Design review of a minibinder against a Marixanthomonas HTH luxR-type domain-containing protein

Target sequence: MNIYTKLTTLLEEAKEHSFQLNTSETITVLDALKHISENKKILDKAIYHALVLKQQSPKVKNLTRRETQIFNLVGNGFRSKEIALMLSISQATVCTHRKNIIKKLNITGSRQLQSLAYKYTENKAINPLPTKNTQ

Starting binder sequence: NDEANVLALILALIILADQLGDKKVEKKVKKELKKAAKSKDKKKIAKEAEDLLEEIFDEMDKKIEKNN

Backbone model:
């Protein structure tokens, strides 16, 4: 039995037992698949879509759609390089959007942006399972 | 290698199709999985899997717009 047949059987069994990956588990698996894929860009797009589908429409006023996307990705722990790849824009453009977000949110810098975005993400969609810190 | 690349793309297809929940897309993914099981041309399967992933991204974009 080849691997593709085994995968089909495994997934049908998982669906039968109502096993579904949560958002955090999905991102972890897709990120791992980047190590074996020749097309890392398409897997970055897959991660983006998995994140955004599960999240509600942003209600942080005055952010543009692009700024909202970047804000949510910052909250999920992605760096400017990764965000640039995921959104198919330059890293310089990501930096410009981050500066505009900082200005619109009346905060003092990237550190407060990360804290605020992290707090929004923890409250909305992402399982806090993938924390690296000991508590 | 070509086999590992196809496997990664197929797994990504399965995961995203499940999240999208569209029955037509799920049928296309099952069809692609059967083709991958039989085909010796792994580069062709990889291209087809990439094209289907782009279709899934478009359908997810439509859902995201509806929810906004």
């Amino acid at each position: 039995m080849n691997i593709y047949t085994k995968l089909t059987t495994l997934l049908e069994e998982a669906k039968e037992h109502s096993f579904q990956l949560n958002t955090s588990e999905t991102i972890t698996v897709l990120d791992a698949l980047k190590h074996i894929s020749e097309n890392k860009k398409i897997l970055d797009k897959a991660i983006y879509h998995a994140l955004v589908l599960k999240q509600q429409s942003p209600k942080v006023k005055n952010l543009t759609r692009r700024e909202t996307q970047i804000f949510n990705l910052v909250g999920n722990g992605f760096r400017s390089k990764e965000i640039a790849l995921m959104l198919s824009i330059s890293q310089a453009t990501v930096c410009t959007h981050r500066k505009n977000i900082i200005k619109k949110l009346n905060i003092t810098g990237s550190r407060q942006l990360q804290s605020l975005a992290y707090k929004y993400t923890e409250n909305k969609a992402i399982n806090p399972l993938p924390t690296k810190n000991t508590q | 290698n070509d086999e590992a690349n196809v496997l990664a793309l197929i797994l990504a297809l399965i995961i995203l199709a499940d999240q999208l929940g569209d029955k037509k897309v799920e049928k296309k993914v099952k069809k692609e999985l059967k083709k991958a099981a039989k085909s010796k041309d792994k580069k062709k399967i990889a291209k087809e899997a990439e094209d289907l992933l782009e279709e899934i991204f478009d359908e997810m974009d439509k859902k995201i717009e509806k929810n906004n």

All structures and effects on binding described here are computed predictions, not measurements.

The first mutant, E54->T, is predicted to bind about as well as the starting design, which remains the baseline. E54, on the binder's third helix, forms a salt bridge with target K45, whereas threonine only grazes target I42. That bridge appears dispensable.

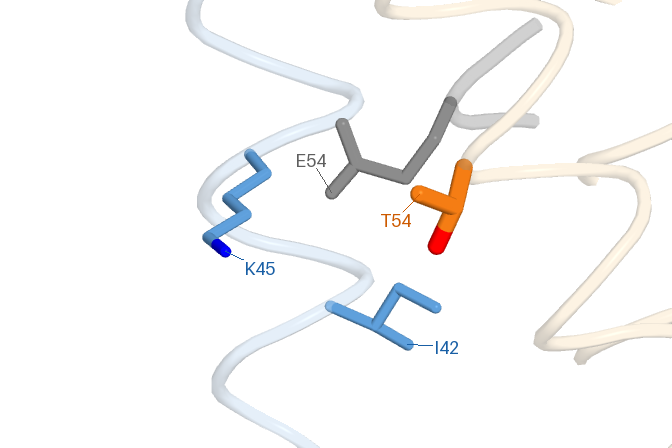
E54->T beside target I42 and K45, with the old side chain gray, the new one orange and target residues blue. The close-ups each come from a single predicted structure, whose polar contacts are dashed; the text goes by what most predictions agree on, which may be fewer bonds.

With A8->V and F57->R, the predicted interaction suffers badly. In the baseline, A8 on the first helix fits against target L33, I36 and S37, and F57 on the third lies across target I42, K45, A46 and H49. The mutant has no reliable pose, so its contacts cannot be read. Valine may crowd a tight site, or arginine may be unwelcome near target K45.

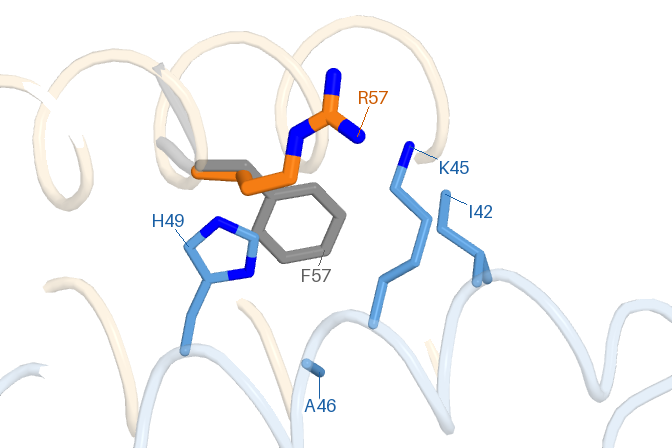
F57->R laid onto the earlier design's pose, with target I42, K45, A46 and H49.

Making L7->I and A37->I in the binder leaves predicted binding essentially as it is, and neither is kept. Both isoleucines pack against target Y4. In exchange, position 37 on the second helix loses its backbone hydrogen bond to target N2, and binder A36 loses contact with target Y4. The gains and losses seem to cancel.

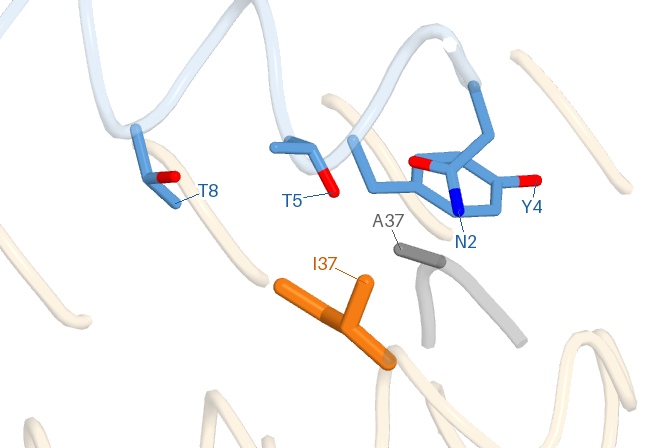
A37->I with target N2, Y4, T5 and T8.

For D18->L, the computed verdict is a gain, and this mutant becomes the baseline. The aspartate on the first helix forms a salt bridge with target K15. Leucine instead packs against target L11, A14 and K15, and its backbone hydrogen bonds to target Q20. This largely nonpolar patch probably rewards burial more than charge pairing, especially as binder E26 is available to pair with the lysine.

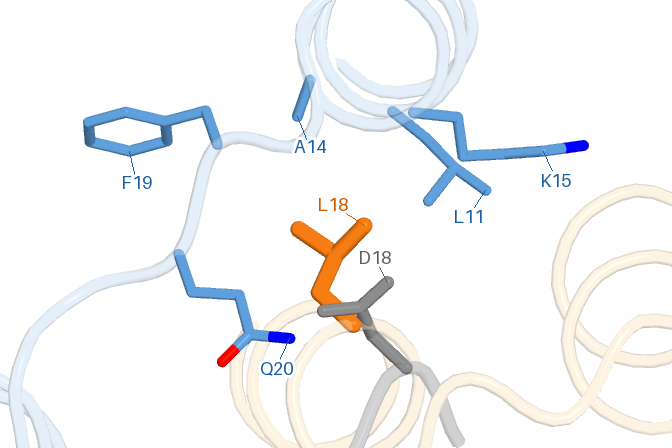
D18->L with target L11, A14, K15, F19 and Q20.

The second-helix pair L33->I and A37->E is a predicted improvement on the baseline, and both are carried forward. I33 keeps the leucine's contacts with target Y4 and L7 but leaves target T8. Where alanine offers only a backbone bond to target N2, E37 hydrogen bonds to target N2 and T5 and packs against Y4. Binder K42 also gains a hydrogen bond to that tyrosine. The polar network is a plausible cause, though this mutant cannot separate the two mutations.

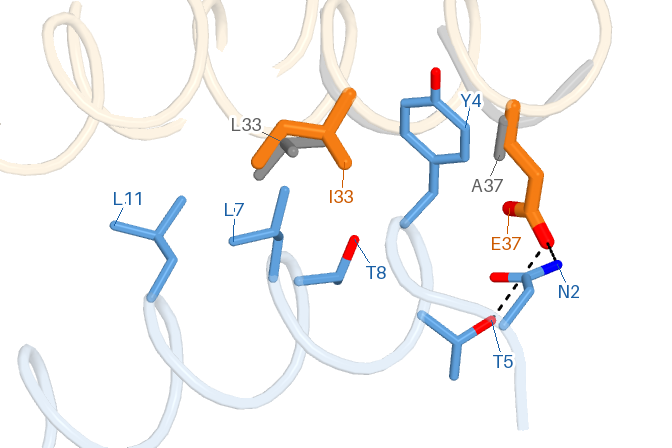
L33->I and A37->E with target N2, Y4, T5, L7, T8 and L11.

The modelled interaction suffers with E3->L and Q19->H, so the baseline stands. On the first helix, leucine cannot make E3's hydrogen bond to target Y4. Q19 contacts target A50, L53 and K54, while histidine turns toward target Q20, L21, T23 and T26. Binder L18 also loses its packing on target L11 and K15, which may outweigh the histidine's new hydrogen bonds.

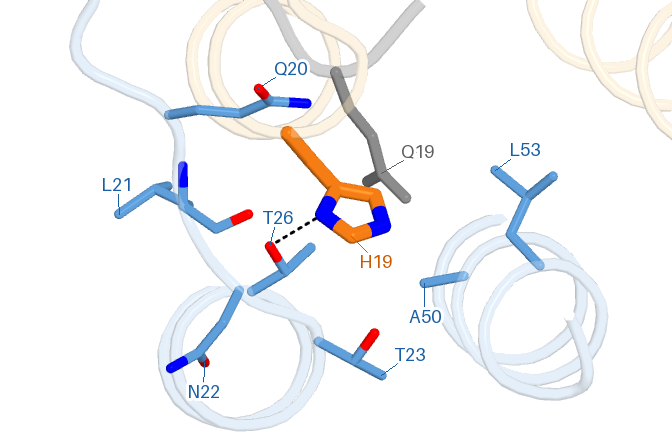
Q19->H with target Q20, L21, N22, T23, T26, A50 and L53.

Introducing A12->I and F57->N greatly weakens predicted binding, and both are dropped. A12 on the first helix scarcely reaches target L30, L33 and L43, and isoleucine packs against all three. N57 hydrogen bonds to target H49 and the I42 backbone but gives up the ring's packing on I42. Losing aromatic surface may be costly, or I12 may wedge the helices apart, since binder A8 loses contact with target L33.

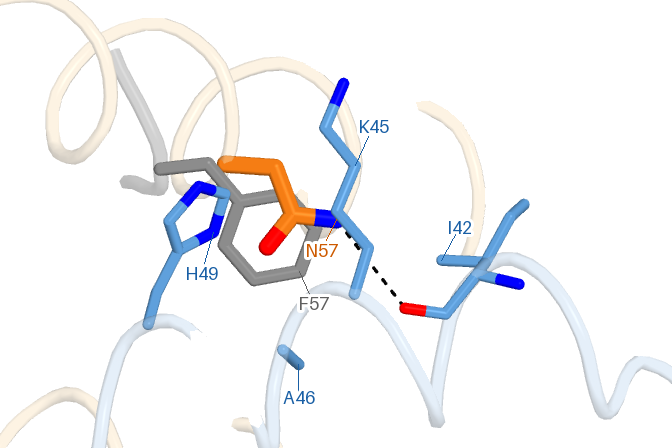
F57->N with target I42, K45, A46 and H49.

The verdict on L7->Y with A8->T is a predicted loss. Y7 contacts target I3 and Y4 just as leucine does, and T8 keeps alanine's neighbors while adding a hydrogen bond to target S37. Nearby, binder N5 stops packing on target E38, and binder E50 on target N39. The larger side chains may disturb a close fit, although either could be responsible.

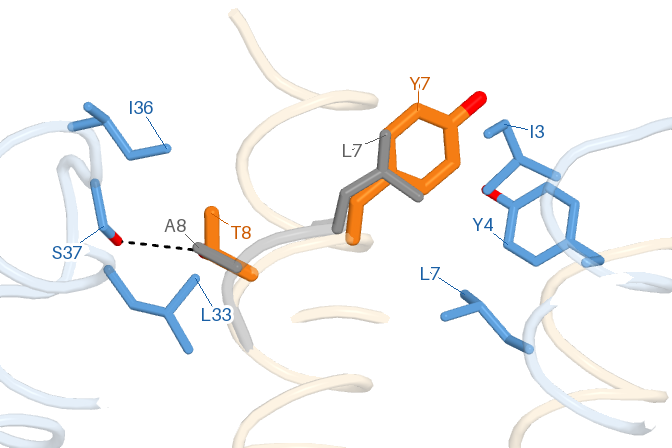
A8->T and L7->Y with target I3, Y4, L7, L33, I36 and S37.

E37->L alone is a large predicted regression from the baseline. Leucine packs against target N2 and Y4 but cannot make glutamate's hydrogen bonds to target N2 and T5. The bond from binder K42 to target Y4 disappears too. This single mutation suggests that the site needs a hydrogen-bonding partner as well as packing.

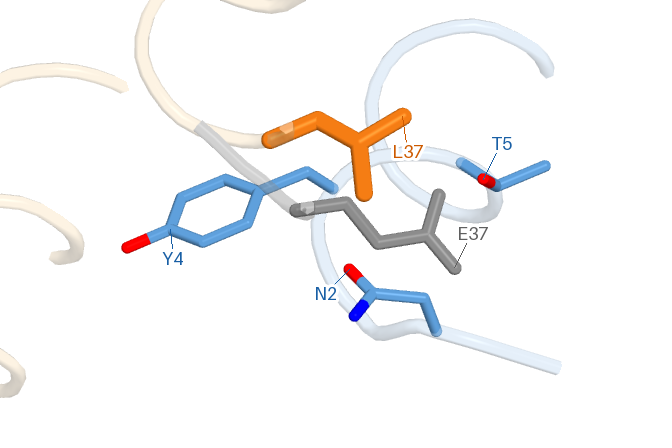
E37->L with target N2, Y4 and T5.

With N1->A and L20->F, the interaction is expected to suffer. Before and after, the binder's first residue only brushes target E38, and position 20 on the first helix only brushes target L53. Contacts shift elsewhere, including binder K30 leaving target T8, but they do not clearly explain the decline.

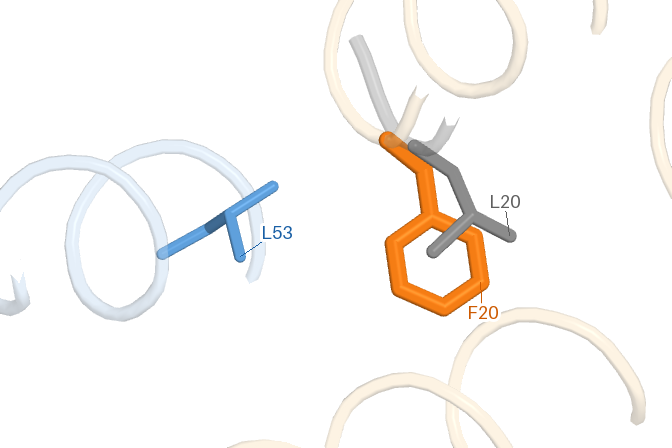
L20->F beside target L53.

Reverting L18->D and E37->A sharply weakens modelled binding. D18 recovers its salt bridge with target K15 but gives up the leucine's packing, and A37 is too short for more than a passing contact with target N2, Y4 and T5. The result agrees with the earlier single mutations at these positions, and L18 and E37 stay.

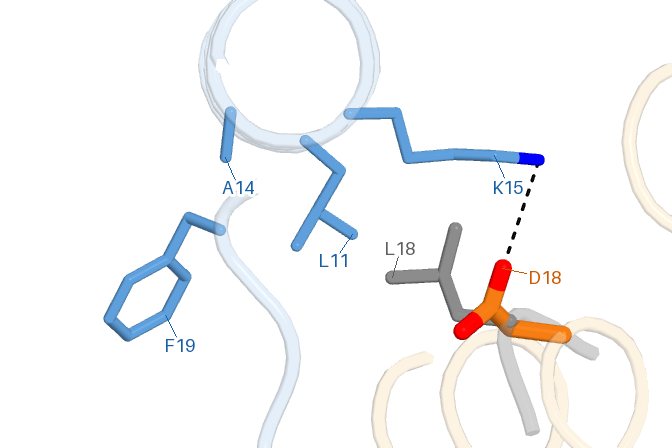
L18->D with target L11, A14, K15 and F19.

For Q19->D with E32->F, the predicted verdict is a gain, and both enter the baseline. D19 trades glutamine's packing and its hydrogen bond to the target A50 backbone for a salt bridge with target K54. Binder I15 gains contact with target L30, while E37 loses its bond to target T5. Position 32 on the second helix has no stable target contact as either residue. The salt bridge is the more visible explanation, but an indirect contribution from F32 cannot be excluded.

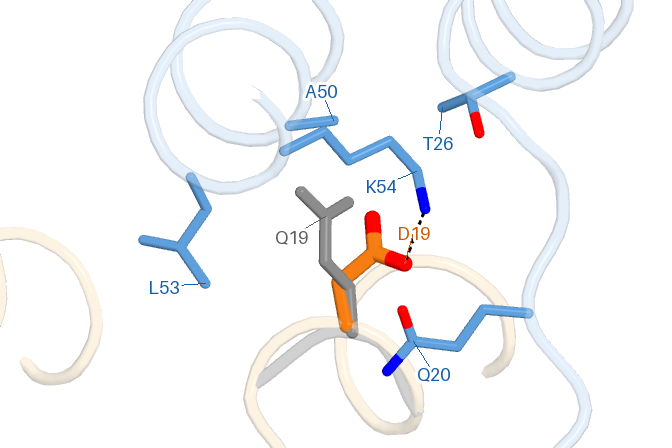
Q19->D with the old binder laid onto the new pose, showing target Q20, T26, A50, L53 and K54.

L20->Y is a predicted regression from this baseline. Tyrosine packs against target L53, which leucine hardly reaches, but binder I64 loses its own contact with that residue. The ring seems to displace an existing contact with no net benefit.

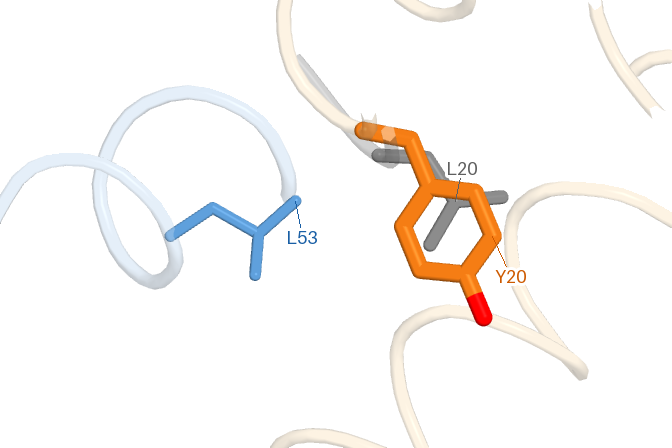
L20->Y beside target L53.

The computed interaction suffers heavily with N5->R and E50->K. On the first helix, R5 forms a salt bridge with target E38 but sacrifices asparagine's hydrogen bonds to target S37 and the E38 backbone. On the third, K50 still hydrogen bonds to target N39 and touches I42, but no longer packs on N39. This target loop may prefer short, precise hydrogen bonds, or the charge reversal may be unfavorable near the target's lysines.

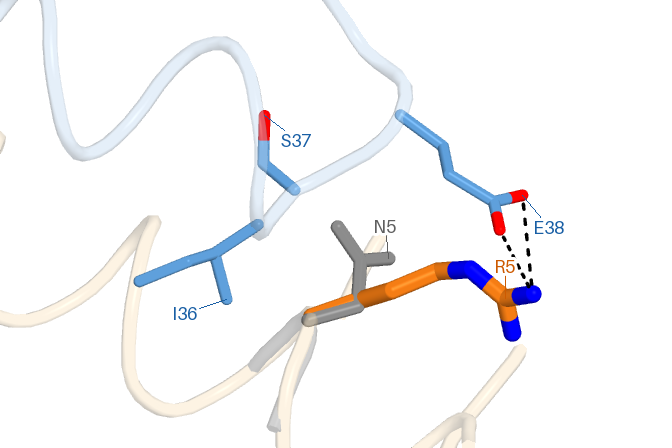
N5->R with target I36, S37 and E38.

Placing L20->R in the binder weakens predicted binding by a wide margin. Like tyrosine, arginine packs on target L53 while binder I64 loses that contact. Its charge, close to target K54, might explain the larger penalty, though the contacts do not show this.

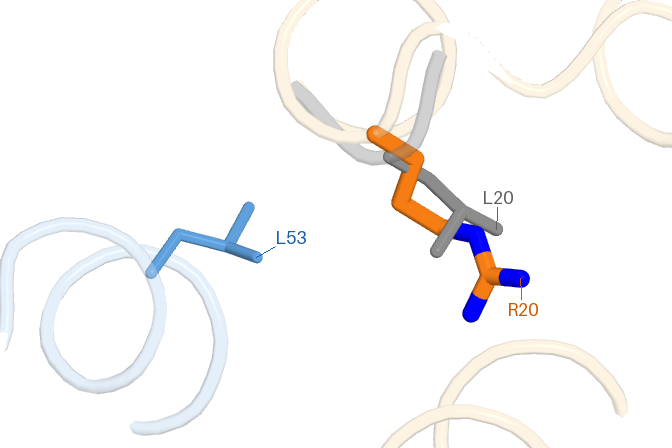
L20->R beside target L53.

The verdict on L7->N with I10->P is a large predicted loss. N7 abandons leucine's packing on target I3 and Y4, and P10 keeps target Y4 but loses target L7. Proline also lacks the backbone amide hydrogen a helix needs, so it probably distorts the first helix as the nonpolar contacts shrink.

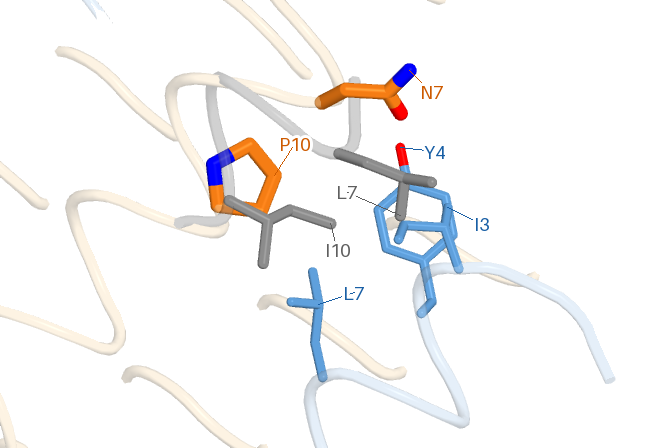
I10->P and L7->N with target I3, Y4 and L7.

The best design overall carries D18->L, Q19->D, E32->F, L33->I and A37->E. It has a confidently modelled interface and is predicted to bind far better than the starting design.

Final binder sequence: NDEANVLALILALIILALDLGDKKVEKKVKKFIKKAEKSKDKKKIAKEAEDLLEEIFDEMDKKIEKNN

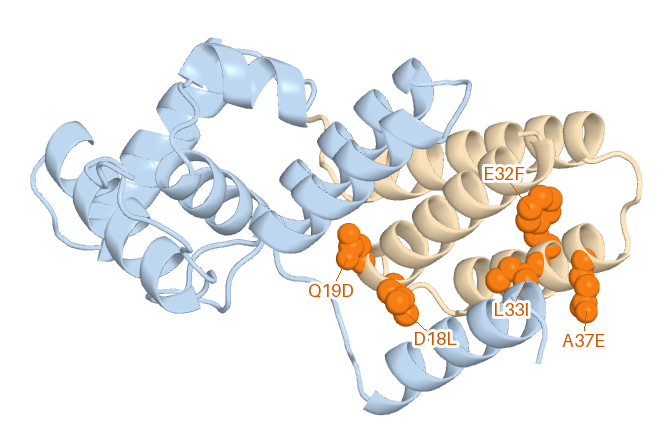
The final complex, with the target pale blue, the binder pale orange and side chains that differ from the start as orange spheres.

The predictions favor a nonpolar first-helix face, with binder L7, I10, L11, I14, I15 and L18 covering target I3, Y4, L7, L11, A14, V29 and L30. Around it they favor well-placed polar groups: glutamate at 37 for target N2 and Y4 and, less certainly, aspartate at 19 for target K54 and asparagine at 5 for target S37 and E38. Evidence from paired mutations also supports small residues at binder positions 8 and 12 and an aromatic ring at 57, against target I42, A46 and H49.

The models disfavor aromatic residues or arginine at binder position 20, aspartate at 18, leucine at 37 and, probably, proline within the first helix. Salt bridges need judging site by site: the one from binder E54 appears optional, and at position 18 hydrophobic packing is predicted to serve better.